The starting design was a helical minibinder of 80 residues, set against a bacterial DUF2185 domain-containing protein. Every structure and binding outcome described here was predicted computationally, not measured.

Target sequence: MGRRVRAGDRSILDVLLGMDKQFKLGPDDLRPLATGRGGCVATDGIVVDGRLVGVMIREATNRPNDSGWMFEGAGESPEEVTDRSRWGVYDVNTIANYDPAIIEHLDAPPGTVCLRDPSGIIRLPEGAARAFLSRE

Starting binder sequence: MSEREKAYEEIEKEFEKLGLKDAGYAVVDDLLEIPDDKEALEKLQKQLKELYEKNKKSRKAPVILKIIAAVETLLKELSQ

The predicted pose of the binder on its target:
Amino acid sequence: MGRRVRAGDRSILDVLLGMDKQFKLGPDDLRPLATGRGGCVATDGIVVDGRLVGVMIREATNRPNDSGWMFEGAGESPEEVTDRSRWGVYDVNTIANYDPAIIEHLDAPPGTVCLRDPSGIIRLPEGAARAFLSRE
Amino acid sequence: MSEREKAYEEIEKEFEKLGLKDAGYAVVDDLLEIPDDKEALEKLQKQLKELYEKNKKSRKAPVILKIIAAVETLLKELSQ
């Protein structure tokens, strides 16, 4: 099984690959819910399939327009989330339009891991977050 | 305006024509973060040229060409 794509793995080629996708929300559907937060990486489960966010992870970044966030859709299989062709680069605001529940977590520091459960998006305690990242 | 700055502006303009302004900003940020490393830039150049050949007829082609031009500018500056 391949590994999960992270914010630090972003490349120019990933942006170019994302240009061909059939997005669930078009430009006219997007509202300014979380503007000015920079870019992120996210899976097709969200932007093509329209799923809510199931996992969100923040890593440190040196890029001025990079938030460091990575987002996966709820219910995506290990095969889906490790398939690099199913990842793209987007504005954080775009992902917030797919799932506004992420907004309350966007100021969380690098190293943060949040998971979806029936009550919403739950921030993992620091130790659990480290354990999650080392297995993933 | 420097040649590098002109190259970045042209990338942003091409993305904007497609309604992808934020993707354009992301590409320019990545170019700004590329280390001054000739081998890394030459690898990226090869990858971009291969992608261009596969996508000559798509809306991506003009964007890829502008990115290639920016990488060529960066490589030229490293040889000075």

The binder covered a hydrophobic patch on the target's helical residues I12, V15, L16 and M19, using its own F15, L20, V27, L31, L51, I64 and I67. Its second helix also lay against target strand residues V89 and D91, and salt bridges reached target R10, D20 and R63. Each variant was compared with its parent, the best design up to that point.

The first mutation, D30E, lengthened a helix 2 aspartate that formed salt bridges with target R10 and R63 and touched target I12. The variant was predicted to bind more tightly and became the parent. In this model E30 gave up both bridges, lying against target S11 and I12 and hydrogen bonding to the backbone of the latter. The extra methylene probably let the carboxylate reach a better position.

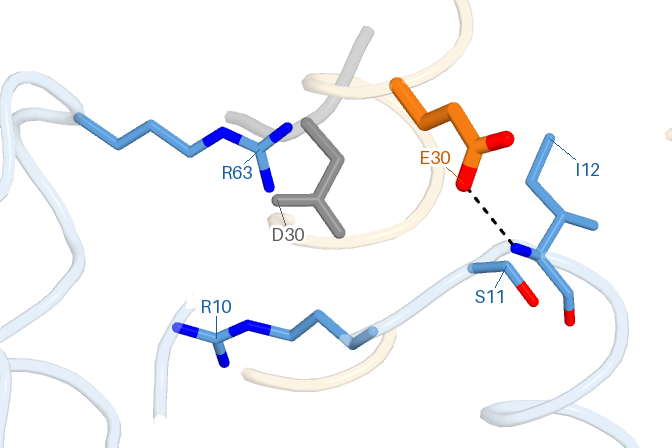
D30E beside target R10, S11, I12 and R63, with the old side chain gray, the new one orange and target residues blue. In every panel, a dashed line is a polar contact in that particular model; some don't hold up in repeat predictions, and the text doesn't count them.

D22A removed a helix 2 carboxylate that hydrogen bonded to the backbone of target G39 and touched target Y90 and D91. Predicted binding tightened, and the mutation was kept. A22 stayed against the latter two residues and made a backbone hydrogen bond to target D91. Relieving the repulsion between two aspartates likely outweighed the lost side-chain bond.

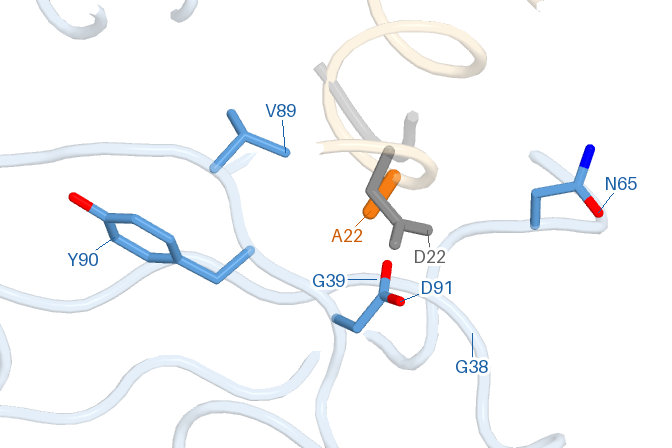
D22A with target G39, V89, Y90 and D91.

In helix 4, K60R replaced a lysine that touched target M19, paired with target D20 and hydrogen bonded to the backbone of target L16. The variant was predicted to bind about as well as the parent, which was retained. Arginine preserved the packing and hydrogen bond without the salt bridge, suggesting that this charge pair contributed little.

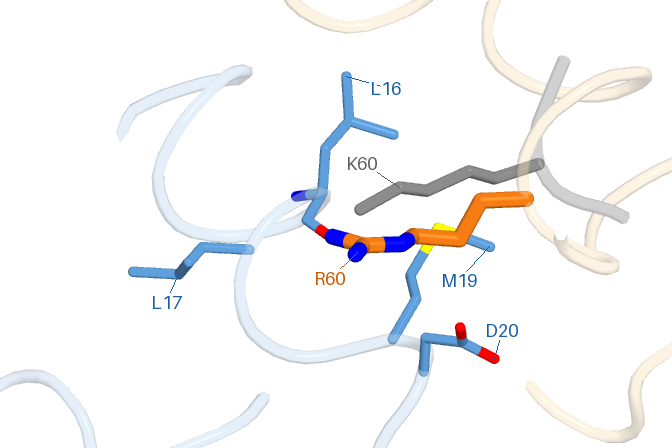
K60R near target L16, M19 and D20.

E33F put an aromatic ring in place of a helix 2 glutamate that formed a salt bridge with target R63. Far weaker binding was predicted, and the variant was dropped. It could not be placed reliably on the target, so its contacts were unknown, but losing the arginine's charge partner was a plausible cause.

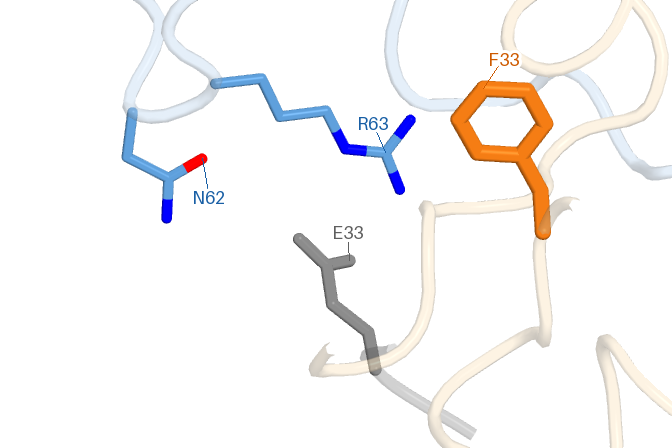
E33F laid onto the parent's pose, near target N62 and R63.

The loop mutation R59Q altered a residue that hydrogen bonded to the backbone of target M19. This variant was predicted to bind more tightly and was carried forward. Q59 only grazed that methionine, so the contacts did not explain the gain.

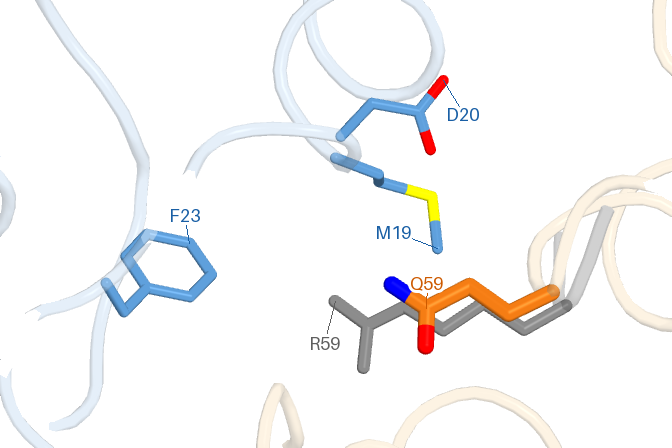
R59Q with target M19, D20 and F23.

F15Q, E30M and E33Q came together. In the parent, F15 of helix 1 rested on target V15 and M19, E30 touched target I12, and both glutamates now paired with target R63. The combination was predicted to bind much more weakly and was discarded. No dependable pose emerged. Putting a polar group on the hydrophobic patch or removing the two acids could each have been responsible.

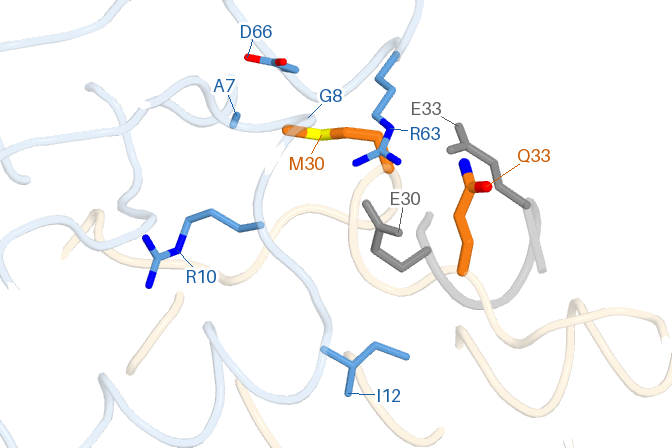
E30M and E33Q laid onto the parent's pose, near target R10, I12 and R63.

Another variant combined L20F, Y25E and I34M. Loop residue L20 touched target M19, F23 and Y90, Y25 in helix 2 touched target N65, and loop residue I34 had no consistent partner. The prediction was for tighter binding, and all three mutations were kept. Their partners were unchanged, while binder V63 lost its packing against target M19. The larger F20 may have filled its partly aromatic pocket better, though its effect was not isolated.

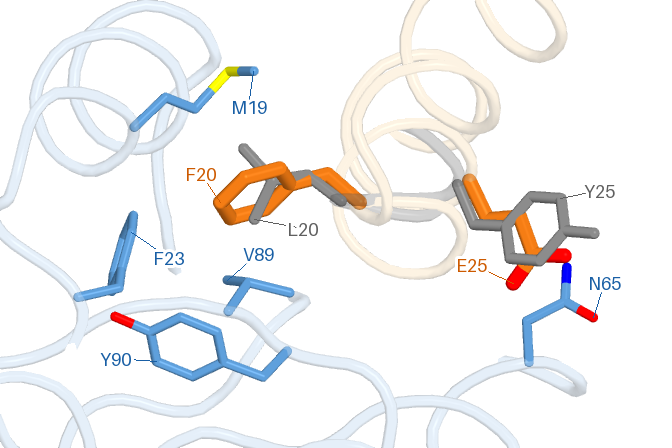
L20F and Y25E with target M19, F23, N65 and Y90.

P35S replaced a loop proline that made no lasting contact with the target. Predicted binding was essentially unchanged, and proline stayed. Serine found no partner either, as expected for a position outside the interface.

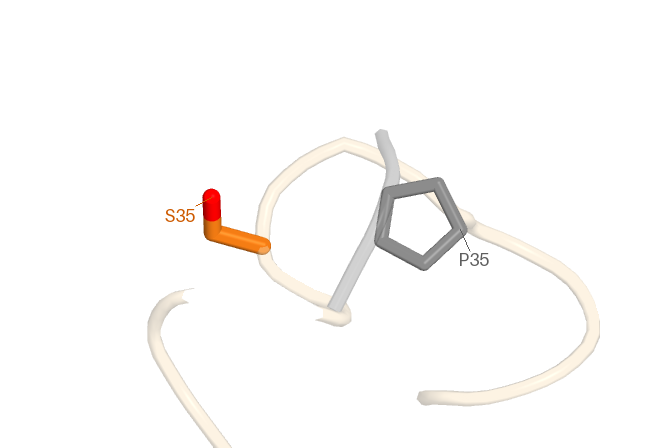
P35S with the parent laid onto the variant's pose and no target residue close enough to draw.

Q59R restored the original arginine at a loop position that by now had no stable target contact. The variant was predicted to bind much like the parent, so glutamine remained. The hydrogen bond to the backbone of target M19 returned without evident benefit, and glutamine's earlier advantage may have depended on the surrounding sequence.

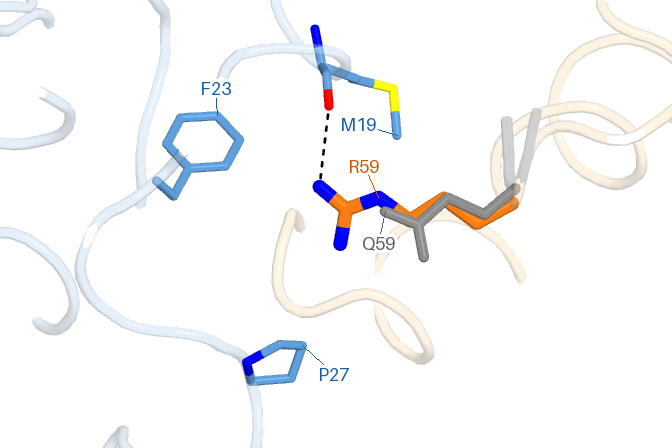
Q59R near target M19, F23 and P27.

D29G, N55S and K60E were made at once. D29 in helix 2 lay against target R63, loop residue N55 brushed target D20, and K60 still engaged target L16, M19 and D20. The variant was predicted to bind more tightly and became the parent. G29 scarcely reached target R63, and S55 had no steady partner. E60 kept the lysine's packing but lost its hydrogen bond and salt bridge, placing a like charge beside target D20. Elsewhere, hydrogen bonds appeared from the binder's K21 backbone to target D91 and from Q59 to the backbone of target M19. A small shift in seating may have offset the repulsion, but no single mutation could be credited.

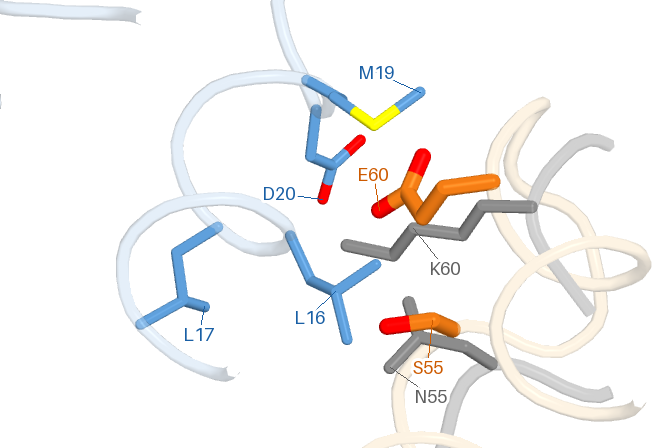
K60E and N55S with target L16, M19 and D20.

F15I exchanged the ring resting on target V15 and M19 for a smaller, branched side chain. Binding was predicted to be far weaker, and phenylalanine was retained. I15 reached only the methionine, and the K21 and Q59 hydrogen bonds disappeared along with the bridge from E30 to target R63. The ring apparently helped seat the wider interface in a way that hydrophobicity alone could not.

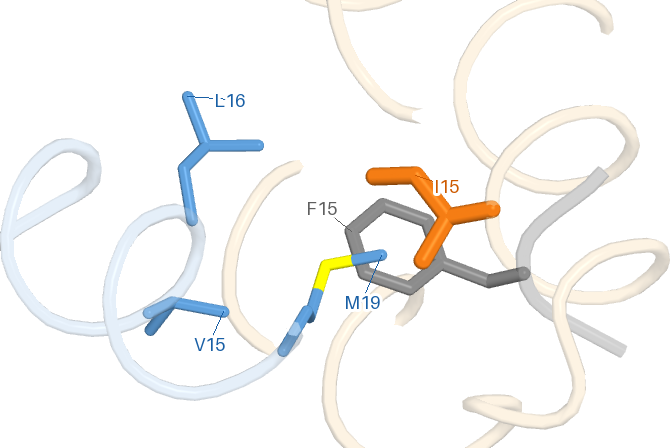
F15I against target V15, L16 and M19.

A23S added a hydroxyl to a helix 2 alanine that sat against target V89. The variant was predicted to bind more weakly and was set aside. S23 hydrogen bonded to that valine's backbone, but the bond probably did not repay the cost of taking a hydroxyl out of water and into a nonpolar contact.

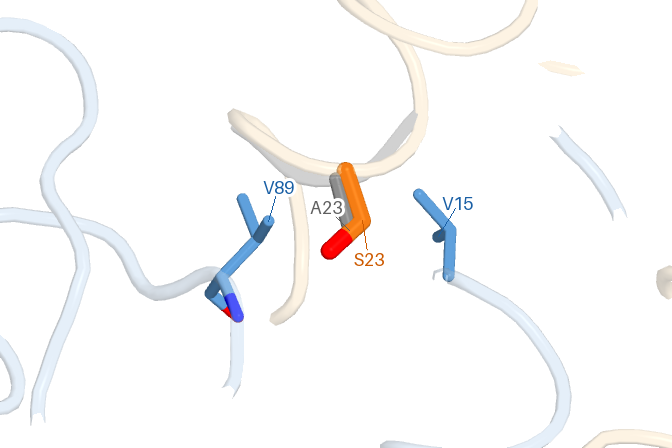
A23S beside target V15 and V89.

E25N neutralized the helix 2 residue lying on target N65. With no appreciable change in predicted binding, the parent stood. N25 kept the contact, although binder F15 lost its packing on target V15. A negative charge at position 25 seemed unnecessary.

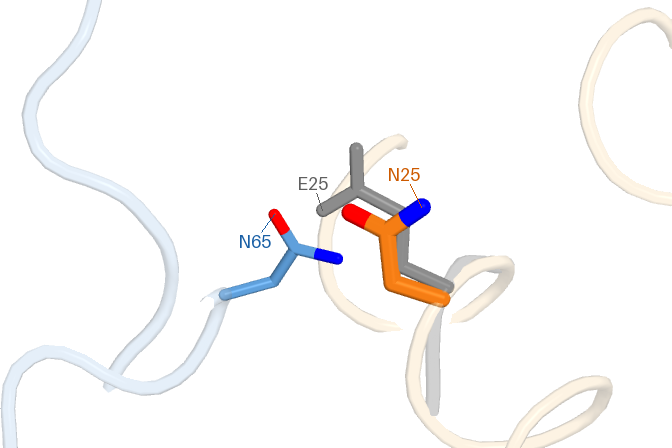
E25N next to target N65.

F20L, A22T and E30V jointly altered the ring against target M19, F23 and Y90, the alanine against target D91, and the glutamate against target I12 and R63. A large loss of affinity was predicted, and none was kept. The complex was too uncertain to reveal contacts. A less well filled pocket, crowding by the branched threonine and a missing salt bridge were all possible causes.

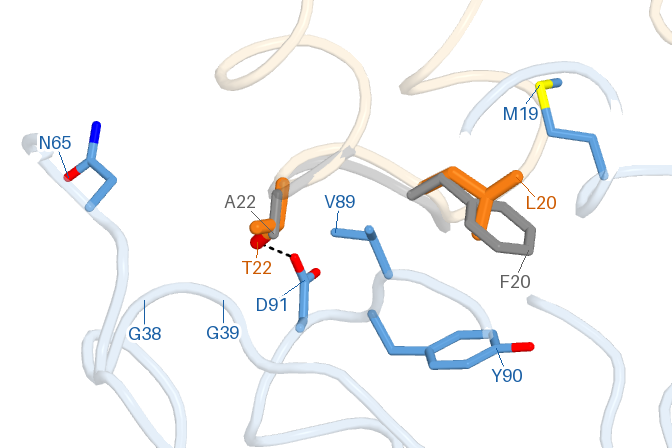
A22T and F20L with target M19, G39, Y90 and D91.

A26E introduced an acid where a helix 2 alanine lightly touched target R63. The variant was predicted to bind about as tightly as the parent and was not adopted. E26 met target A7 and formed a salt bridge with target R63, perhaps a redundant one, since binder E30 and E33 already served that arginine.

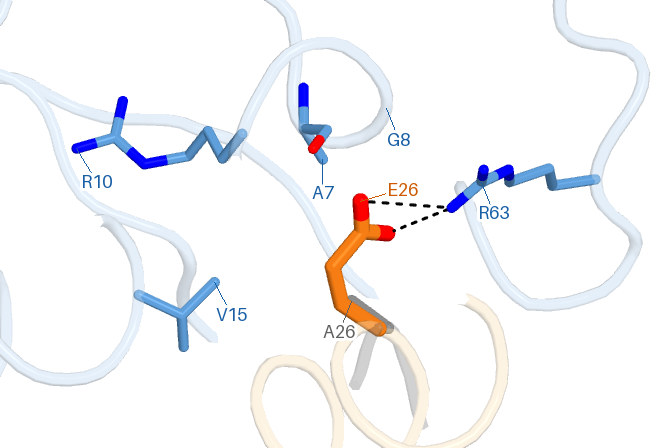
A26E near target A7, R10 and R63.

F15W, G19D and V63E were tried as a set. F15 lay on target V15 and M19, loop residue G19 skimmed target P27, D91 and T94, and V63 in helix 4 grazed target L16. This variant was predicted to bind far more weakly and was dropped. With no trustworthy pose, the cause stayed open: tryptophan may have been too bulky, D19 may have repelled target D91, or E63 may have brought charge too near the hydrophobic patch.

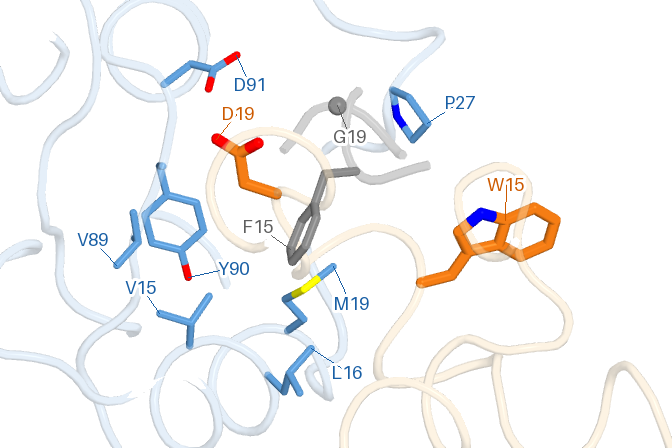
F15W and G19D laid onto the parent's pose, near target V15, M19, P27 and D91.

F20Y, E25K and L44F changed the ring against target M19, F23 and Y90, the glutamate on target N65, and a helix 3 leucine just within reach of target I12. Predicted binding weakened sharply, so the parent was kept. Y20 and K25 held the same partners, while F44 pressed on target I12 and L13 and binder I67 lost its contact with target I12. Crowding there, burial of the tyrosine hydroxyl or the charge reversal might each have contributed.

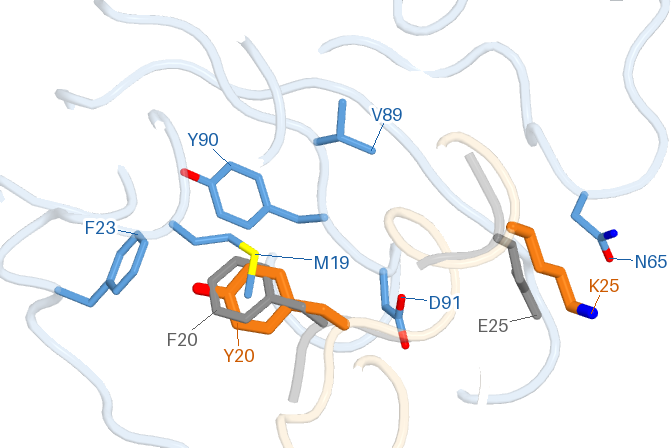
F20Y and E25K with target M19, F23, N65 and Y90.

The best design overall carried L20F, D22A, Y25E, D29G, D30E, I34M, N55S, R59Q and K60E. It was predicted to bind far more tightly than the starting design, with a confidently modelled interface.

Final binder sequence: MSEREKAYEEIEKEFEKLGFKAAGEAVVGELLEMPDDKEALEKLQKQLKELYEKSKKSQEAPVILKIIAAVETLLKELSQ

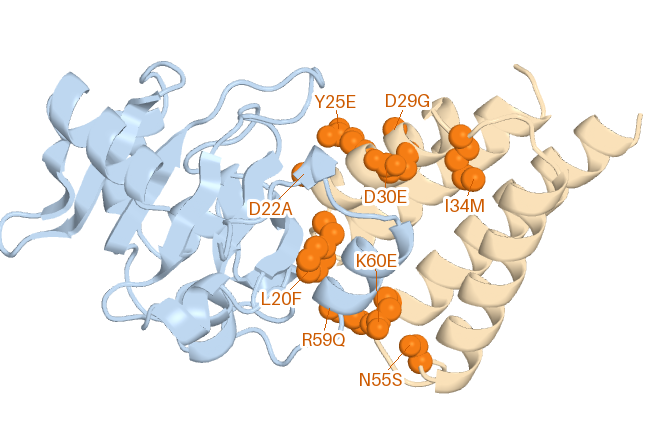
The final complex, with the target pale blue, the binder pale orange and side chains that differ from the start as orange spheres.

The predictions favored a binder that covered target I12, V15, L16 and M19 with nonpolar side chains. Phenylalanine at binder position 15 had the clearest support, while V27, L31, L51, I64 and I67 completed the cover but were never varied. Binder F20 extended it to target F23 and Y90, although that position changed only alongside others. Against target V89 and D91, alanines at binder positions 22 and 23 were preferred, with the binder's backbone supplying the hydrogen bonds. Glutamates at binder positions 30 and 33 suited target R63, and a further acid at 26 added nothing evident. Binder positions 25, 35, 59 and 60 were more tolerant. The changes to avoid, as predicted, were giving up the ring at 15, placing an acid at 22 or a hydroxyl at 23, and replacing the acids that faced target R63.